The target is the bacterial translational regulator CsrA: MLALTRKKGESLVINNNIVVTILEVRGDQVKVGITAPKEVPIYREEVYVQIKEENKAAVDAEGMKALQSLIERKSTKKVEEK

The starting antibody Fv, numbered sequentially along its heavy (H:) and light (L:) chains, is: VH: EVQLQESGAELMKPGASVKISCKATGYNITLYNMEWIKQRPGHSLEWIGEIDPYDGWAYYNEKVKGKVTFTADASSNTAYMQLSSLTSEDSAVYYCARNGRVLDYWGQGTTLTVSS VL: DIELTQSPATLSVTPGDSVSLSCRASQSIMDQLHWYQQKSHESPRLLIKYADDLVSGIPSRFSGSGSGTDFTLSINSVETEDFGVYFCQQSMKPTLTFGGGTKLDIK

Folding the sequences together gives this model.
């Protein structure tokens, strides 16, 4: 694990093309801005976990098609998935 | 279909306050940040800030600190912007826009006129 | 703040002409550049996202190119409905910023 200290307004860069910025800090809460290429999906962790649990539970003869549809939907609708 | 419907035009006196609404239909506002944009006549578009309606966390352009307040009401699917201590420099069209990583849907604009 | 400089300020063209509109960023914004059209008395409409990704429902005569600091919006064979003001906008960092606009006028 890499751990970095950032002040409000400072950023870190991942893979030369993903930038994470600390926008505001309010006590135990942090507002984070994330800039990434359009093909990089971005989720809240609890949304991501829910997506993986749904895919695991739905696998069958149609599982590959359903999984591909879910992956494509999540990649284009990052905020809609909670 | 997604639509953002703003409240009607406002004629205000200097020193007053005004609250502009932005009602969303076709999606749940708690899923996307809402941006607010100002356009004075003959000028470009100016970003005022955003609100995350999920938790009400607002983030403002530093230039408007203390001038604006954003709120949102999930039950009415509506975002709000309040402008205080109005001056003639606040006369503009104000847009709300949905941010799904790009500003893909815009309100029709609310014209604010501040005159003595 | 990241400044966006659009040029030219005004283009006067005849329908059927092909045109290119420029947007330059004060620092690299990768592909985080979006183009909007605003017709008189209307709200802006998103045309191109991420420099070159044409939005569904926008005519194919519109295209975008560029990355880093230099970006171009192209209109191949301008139609009468295309007249208006075009803005670029960056989403690399808040404060989000817009260019000053390019007005596309009928000659």
């Amino acid at each position: 694990m890499l751990a970095l200290t950032r002040k409000k307004g400072e950023s870190l860069v991942i893979n030369n093309n993903i930038v994470v910025t600390i926008l505001e800090v309010r006590g135990d809460q942090v507002k984070v801005g994330i800039t990434a290429p359009k093909e990089v999906p971005i989720y809240r962790e609890e949304v991501y976990v829910q997506i993986k649990e749904e895919n695991k539970a739905a696998v069958d003869a149609e599982g590959m098609k359903a999984l591909q549809s879910l992956i494509e939907r999540k990649s284009t609708k990052k905020v809609e998935e909670k | 279909e997604v639509q953002l419907q703003e409240s009607g035009a406002e004629l205000m006196k200097p020193g007053a306050s005004v609250k502009i609404s932005c009602k969303a239909t076709g999606y749940n506002i708690t899923l996307y940040n809402m941006e607010w944009i100002k356009q004075r006549p003959g000028h470009s578009l100016e970003w005022i800030g955003e609100i995350d309606p999920y938790d009400g966390w607002a983030y403002y352009n530093e230039k408007v600190k203390g001038k604006v307040t954003f709120t949102a009401d999930a039950s009415s699917n509506t975002a709000y912007m309040q402008l205080s201590s109005l001056t003639s420099e606040d006369s503009a069209v104000y847009y709300c826009a949905r941010n799904g990583r790009v500003l893909d849907y815009w309100g029709q604009g609310t014209t604010l006129t501040v005159s003595s | 703040d990241i400044e966006l400089t659009q040029s030219p300020a005004t283009l006067s063209v005849t329908p059927g002409d092909s045109v290119s509109l420029s947007c330059r960023a004060s620092q690299s914004i990768m592909d985080q550049l979006h183009w909007y059209q605003q017709k008189s008395h209307e709200s802006p409409r998103l045309l191109i996202k991420y420099a070159d990704d044409l939005v569904s429902g926008i005519p194919s005569r519109f295209s975008g190119s560029g990355s880093g600091t230099d970006f171009t919006l192209s209109i191949n064979s301008v139609e009468t409905e295309d007249f208006g003001v075009y803005f670029c906008q960056q989403s690399m960092k808040p404060t989000l910023t817009f260019g000053g606009g390019t007005k596309l006028d009928i000659k």

All structures and binding effects described here are inferred by computation, not observed.

## Mutant 1: H:W57

The way I see it, H:W57->S is a predicted loss for binding. In CDR-H2, the tryptophan hydrogen-bonds to target E24 and lies against E24, R26, Q29, V30 and K31. Serine is probably too small to cover this stretch of strand, and the mutant has no reliable pose.

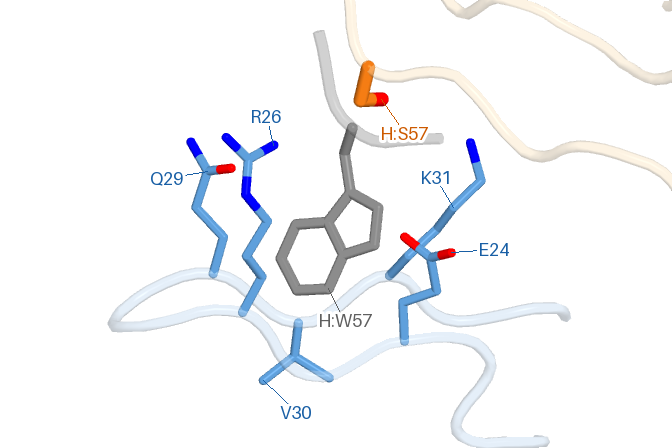
H:W57->S beside target E24, R26, Q29, V30 and K31, with the old side chain gray, the new one orange and the target's residues blue. Only one of the repeated predictions is pictured each time, with dashes for its possible hydrogen bonds; the discussion ignores those that don't recur across predictions.

## Mutant 2: L:D53 and L:S91

The L:D53->E/L:S91->G variant should, by prediction, bind about as well as the running best. In CDR-L2, glutamate keeps aspartate's packing and salt bridge with target K38, suggesting that either acid serves. Position 91 in CDR-L3 only grazes target T35 before and after. The pose shifts, H:L31 leaves target E80, and neither replacement is kept.

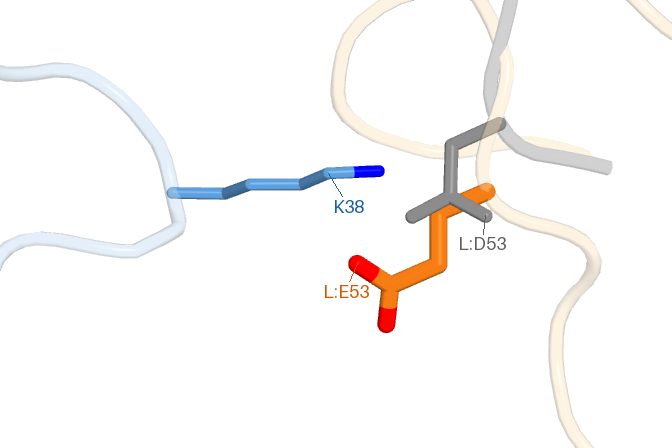
L:D53->E beside target K38.

## Mutant 3: H:L31 and H:R101

With H:L31->A/H:R101->E, the binder may well bind less avidly, the model suggests. The CDR-H1 leucine rests on target E80 and K82, while the CDR-H3 arginine hydrogen-bonds to the backbone of target A36, P37 and V40. Glutamate cannot donate such bonds, a plausible cause, but no dependable pose emerges and the two replacements cannot be separated.

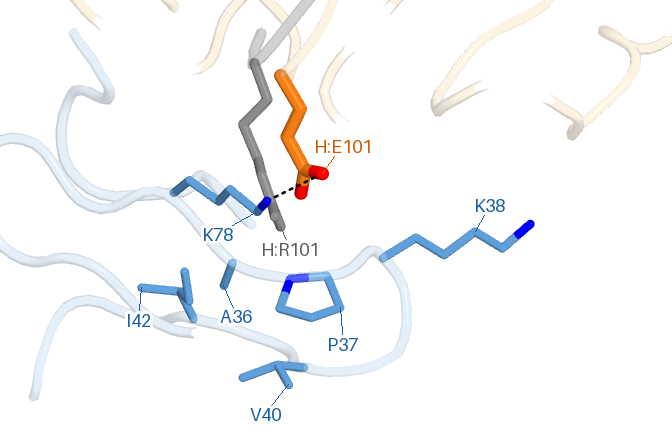
H:R101->E near target A36, P37, V40 and I42.

## Mutant 4: H:R101 and L:D52

As for H:R101->E/L:D52->W, this binder is predicted to bind far more loosely. It gives up both the arginine's backbone bonds and the CDR-L2 aspartate's salt bridge to target K38. With no trustworthy pose, the loss could reflect either of these or tryptophan's bulk.

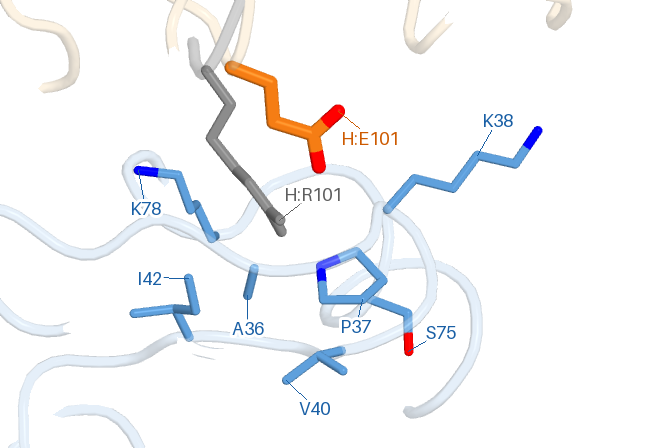
H:R101->E laid onto the earlier design's pose, near target A36, P37, V40 and I42.

## Mutant 5: H:A58

Per the model, H:A58->V probably impairs recognition of the target. This CDR-H2 alanine hydrogen-bonds to target R26 through its backbone. The mutant cannot be placed with confidence; perhaps a branched side chain disturbs the main chain between H:W57 and H:Y59.

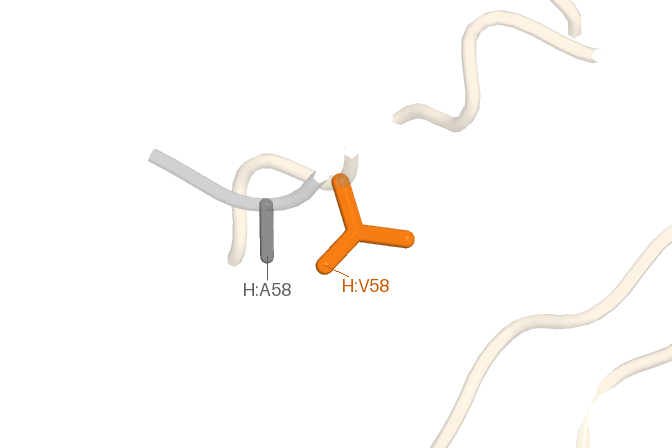
H:A58->V, with no target residue near enough to draw.

## Mutant 6: H:A58

My reading is that H:A58->G is a predicted gain for binding. The backbone bond to target R26 survives, and in a shifted pose H:Y54 packs against target R44 while H:L31 leaves target E80. Given valine's result, less bulk or more backbone freedom may let CDR-H2 settle better. This mutant becomes the running best.

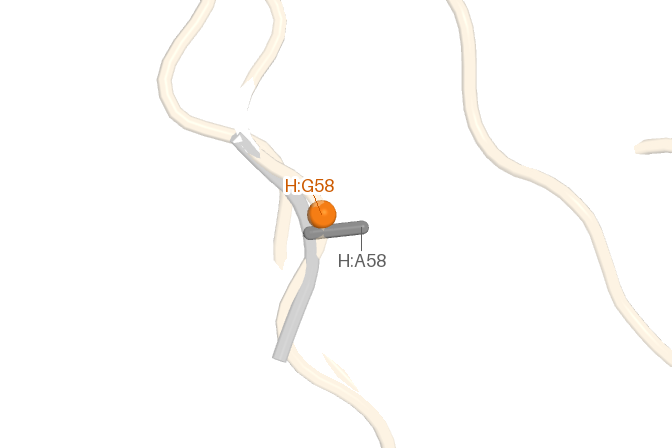
H:A58->G, with no target residue near enough to draw.

## Mutant 7: H:L31 and H:R101

The H:L31->Y/H:R101->Q variant is expected to bind less tightly than the running best. Where leucine now has no stable contact, tyrosine packs on target V47 and hydrogen-bonds to Q50. Glutamine keeps the packing that arginine now makes on target I42, but bonds to the backbone of V40 and I42 instead of A36, P37 and V40. The pose moves and L:M92 loses its packing on target T35. The new contacts apparently do not repay those lost.

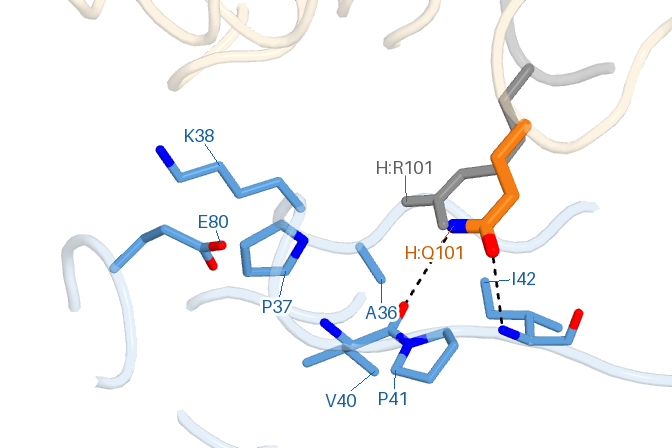
H:R101->Q near target A36, P37, V40 and I42.

## Mutant 8: H:N33 and H:G58

With H:N33->D/H:G58->K, the binder may well bind far less avidly, by computation. The CDR-H1 asparagine only brushes target K31, and the glycine holds the backbone bond to target R26. No convincing pose remains. Lysine fits the idea that position 58 dislikes larger residues, though aspartate could also be responsible.

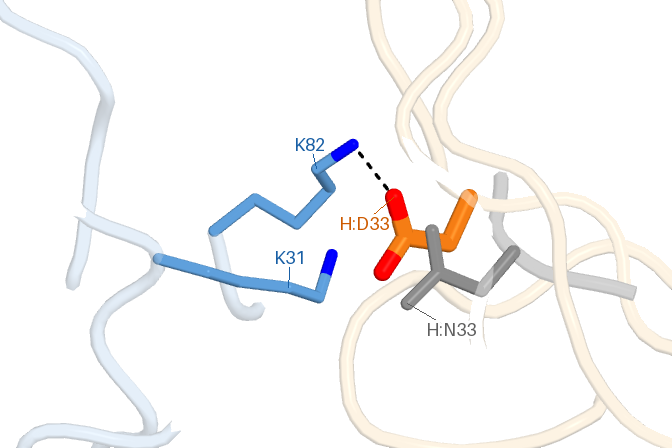
H:N33->D near target K31 and K82.

## Mutant 9: H:L31 and H:R101

Regarding H:L31->E/H:R101->L, the prediction is looser binding. Position 31 goes from no lasting contact to a like charge near target E80. Leucine at 101 cannot make arginine's hydrogen bonds and loses the packing on target I42 too. The pose shifts and H:Y54 comes off target R44. Both repulsion and missing donors may contribute.

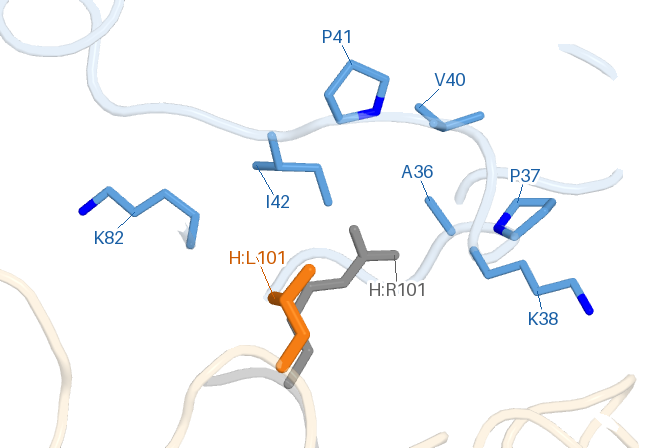
H:R101->L near target A36, P37, V40 and I42.

## Mutant 10: H:I29

Per the model, H:I29->F probably enhances recognition of the target. Neither residue at this CDR-H1 position touches the target consistently, so although the pose shifts, contacts do not explain the gain. Phenylalanine is common here in antibodies and may support the loop from within. It joins H:G58 in the running best.

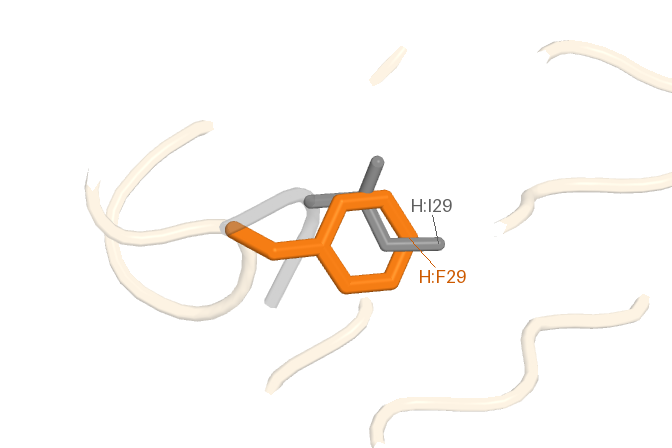
H:I29->F, with no target residue near enough to draw.

## Mutant 11: H:Y59

As I see it, H:Y59->E is a large predicted loss for binding. The CDR-H2 tyrosine packs against target L23, E24 and K31. Glutamate retains only K31 and brings a negative charge close to E24. As the pose shifts, H:W57 loses its bond to target E24 and its packing on V30. Lost ring surface and repulsion probably compound each other.

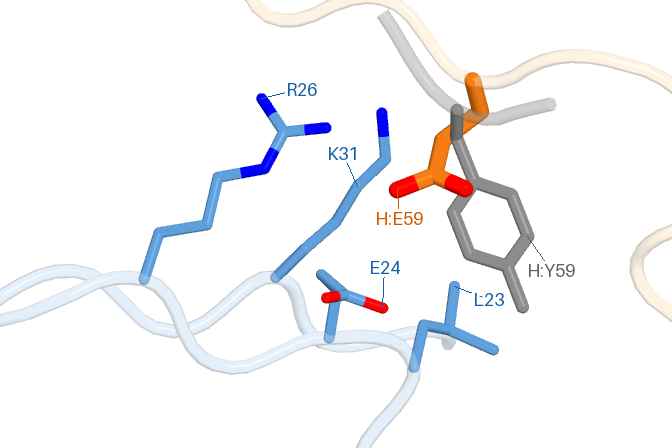
H:Y59->E beside target L23, E24, R26 and K31.

## Mutant 12: H:L31 and H:Y59

The H:L31->I/H:Y59->Q variant should bind less tightly than the running best, according to the prediction. Isoleucine packs on target V47, which leucine now just skims. Glutamine, like glutamate, keeps target K31 but lets go of L23 and E24, and the shifted pose loses the bond from H:G58 to target R26. This suggests that the ring matters beyond avoiding a negative charge, although the paired replacement blurs the comparison.

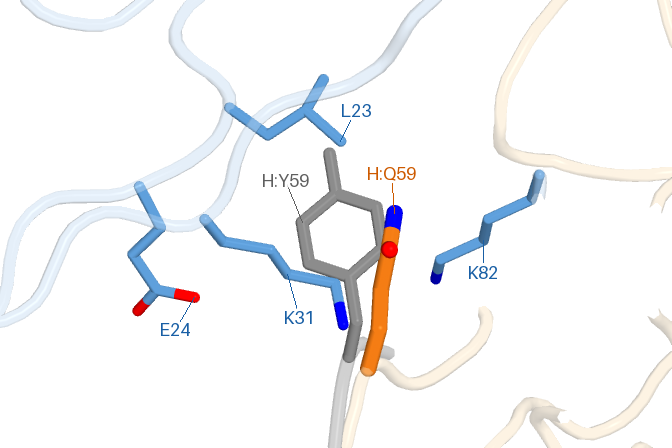
H:Y59->Q beside target L23, E24 and K31.

## Mutant 13: L:Y50

With L:Y50->F, the modelled binder may well bind much as before. Both rings pack against target K38 from CDR-L2, despite a shift in pose, so the hydroxyl seems dispensable. The running best keeps tyrosine.

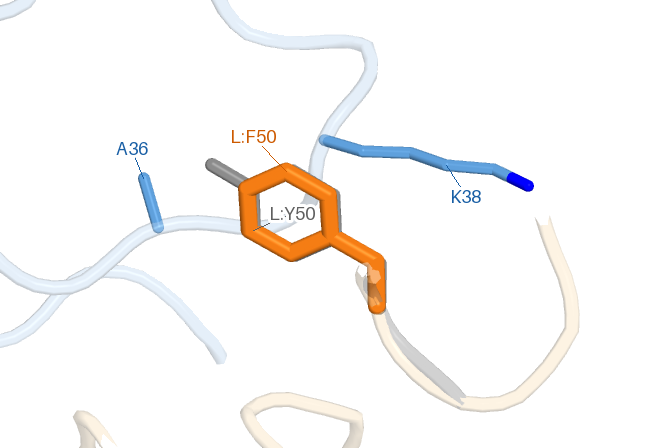
L:Y50->F near target A36 and K38, with the old binder laid onto the new pose.

## Mutant 14: L:D31 and L:P94

As for L:D31->E/L:P94->K, this binder is predicted to bind more tightly. In CDR-L1, aspartate grazes target P37 and K38, and glutamate grazes A36 and P37. In CDR-L3, lysine packs on target L23 as proline does, presumably using its hydrocarbon stem. The pose shifts, but these similar contacts neither explain the gain nor assign it to one replacement. Both enter the running best.

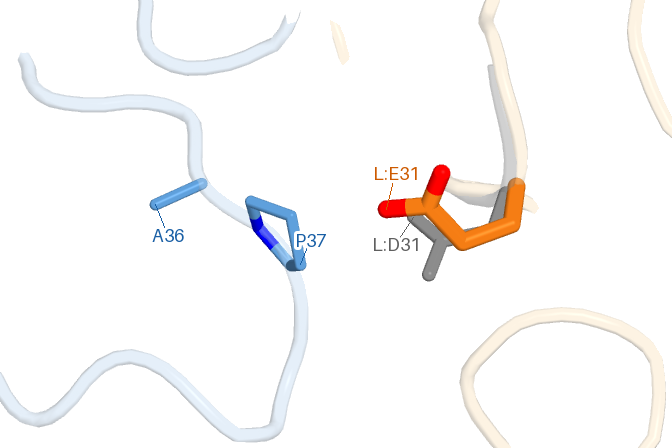
L:D31->E near target A36 and P37, with the old binder laid onto the new pose.

## Mutant 15: L:Y50

Per the model, L:Y50->M probably impairs recognition of the target. In a shifted pose, methionine keeps the packing on target K38 and adds P37. Since phenylalanine is tolerated, a flat aromatic face may suit the lysine better than a flexible chain does, even one that touches more. Tyrosine stays.

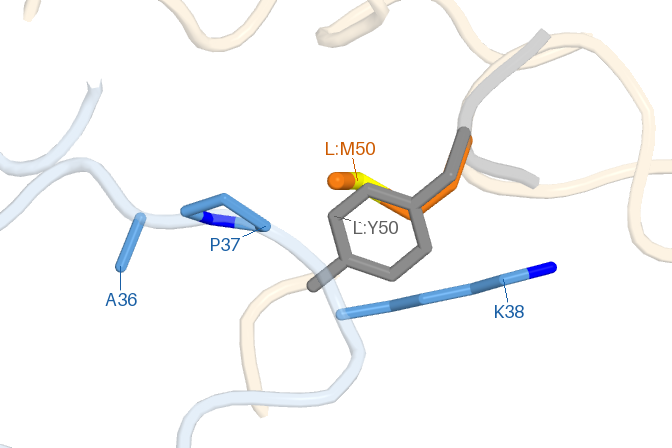
L:Y50->M near target A36, P37 and K38.

## Mutant 16: L:K94

The way I see it, L:K94->R is a predicted loss for binding. Both residues are positive and both pack on target L23, so the contacts leave the difference unexplained. Lysine stays.

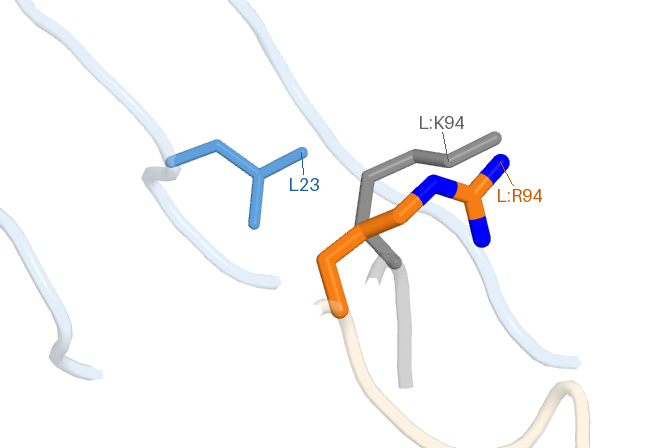
L:K94->R beside target L23.

## What the predictions favor

The overall best is mutant 14, carrying H:I29->F/H:A58->G/L:D31->E/L:P94->K: VH: EVQLQESGAELMKPGASVKISCKATGYNFTLYNMEWIKQRPGHSLEWIGEIDPYDGWGYYNEKVKGKVTFTADASSNTAYMQLSSLTSEDSAVYYCARNGRVLDYWGQGTTLTVSS VL: DIELTQSPATLSVTPGDSVSLSCRASQSIMEQLHWYQQKSHESPRLLIKYADDLVSGIPSRFSGSGSGTDFTLSINSVETEDFGVYFCQQSMKKTLTFGGGTKLDIK

It is predicted to bind far better than the start, with moderate confidence in its interface.

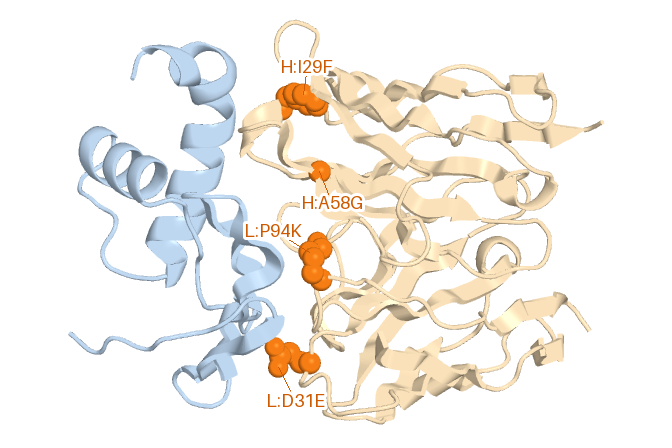
The final complex, with the target pale blue, the binder pale orange and the side chains that differ from the start as orange spheres.

On the target's strands, the predictions favor broad aromatics at H:W57 and H:Y59, covering target L23, E24, R26 and Q29 to K31, with glycine between them bonding to R26 through its backbone. Nearby, H:E50 and H:D52 form salt bridges with target K31 and R44, and H:Y54 packs on R44 and hydrogen-bonds to E46, though none of these three binder positions is varied.

The target loop from A36 to I42 appears to favor H:R101 as a donor to its backbone, with the caveat that arginine is only ever replaced alongside another residue. Target K38 suits an aromatic at L:50 and an acid at L:53. L:Q32 and L:M92 hold target T35 and A36, and L:M30 rests on N17. The predictions also favor H:F29 and the L:E31/L:K94 pair, for reasons the contacts do not reveal.

They argue against stripping the rings at H:57, H:59 or L:50, enlarging H:58, putting arginine at L:94, and placing acids near target E24 or, less certainly, E80.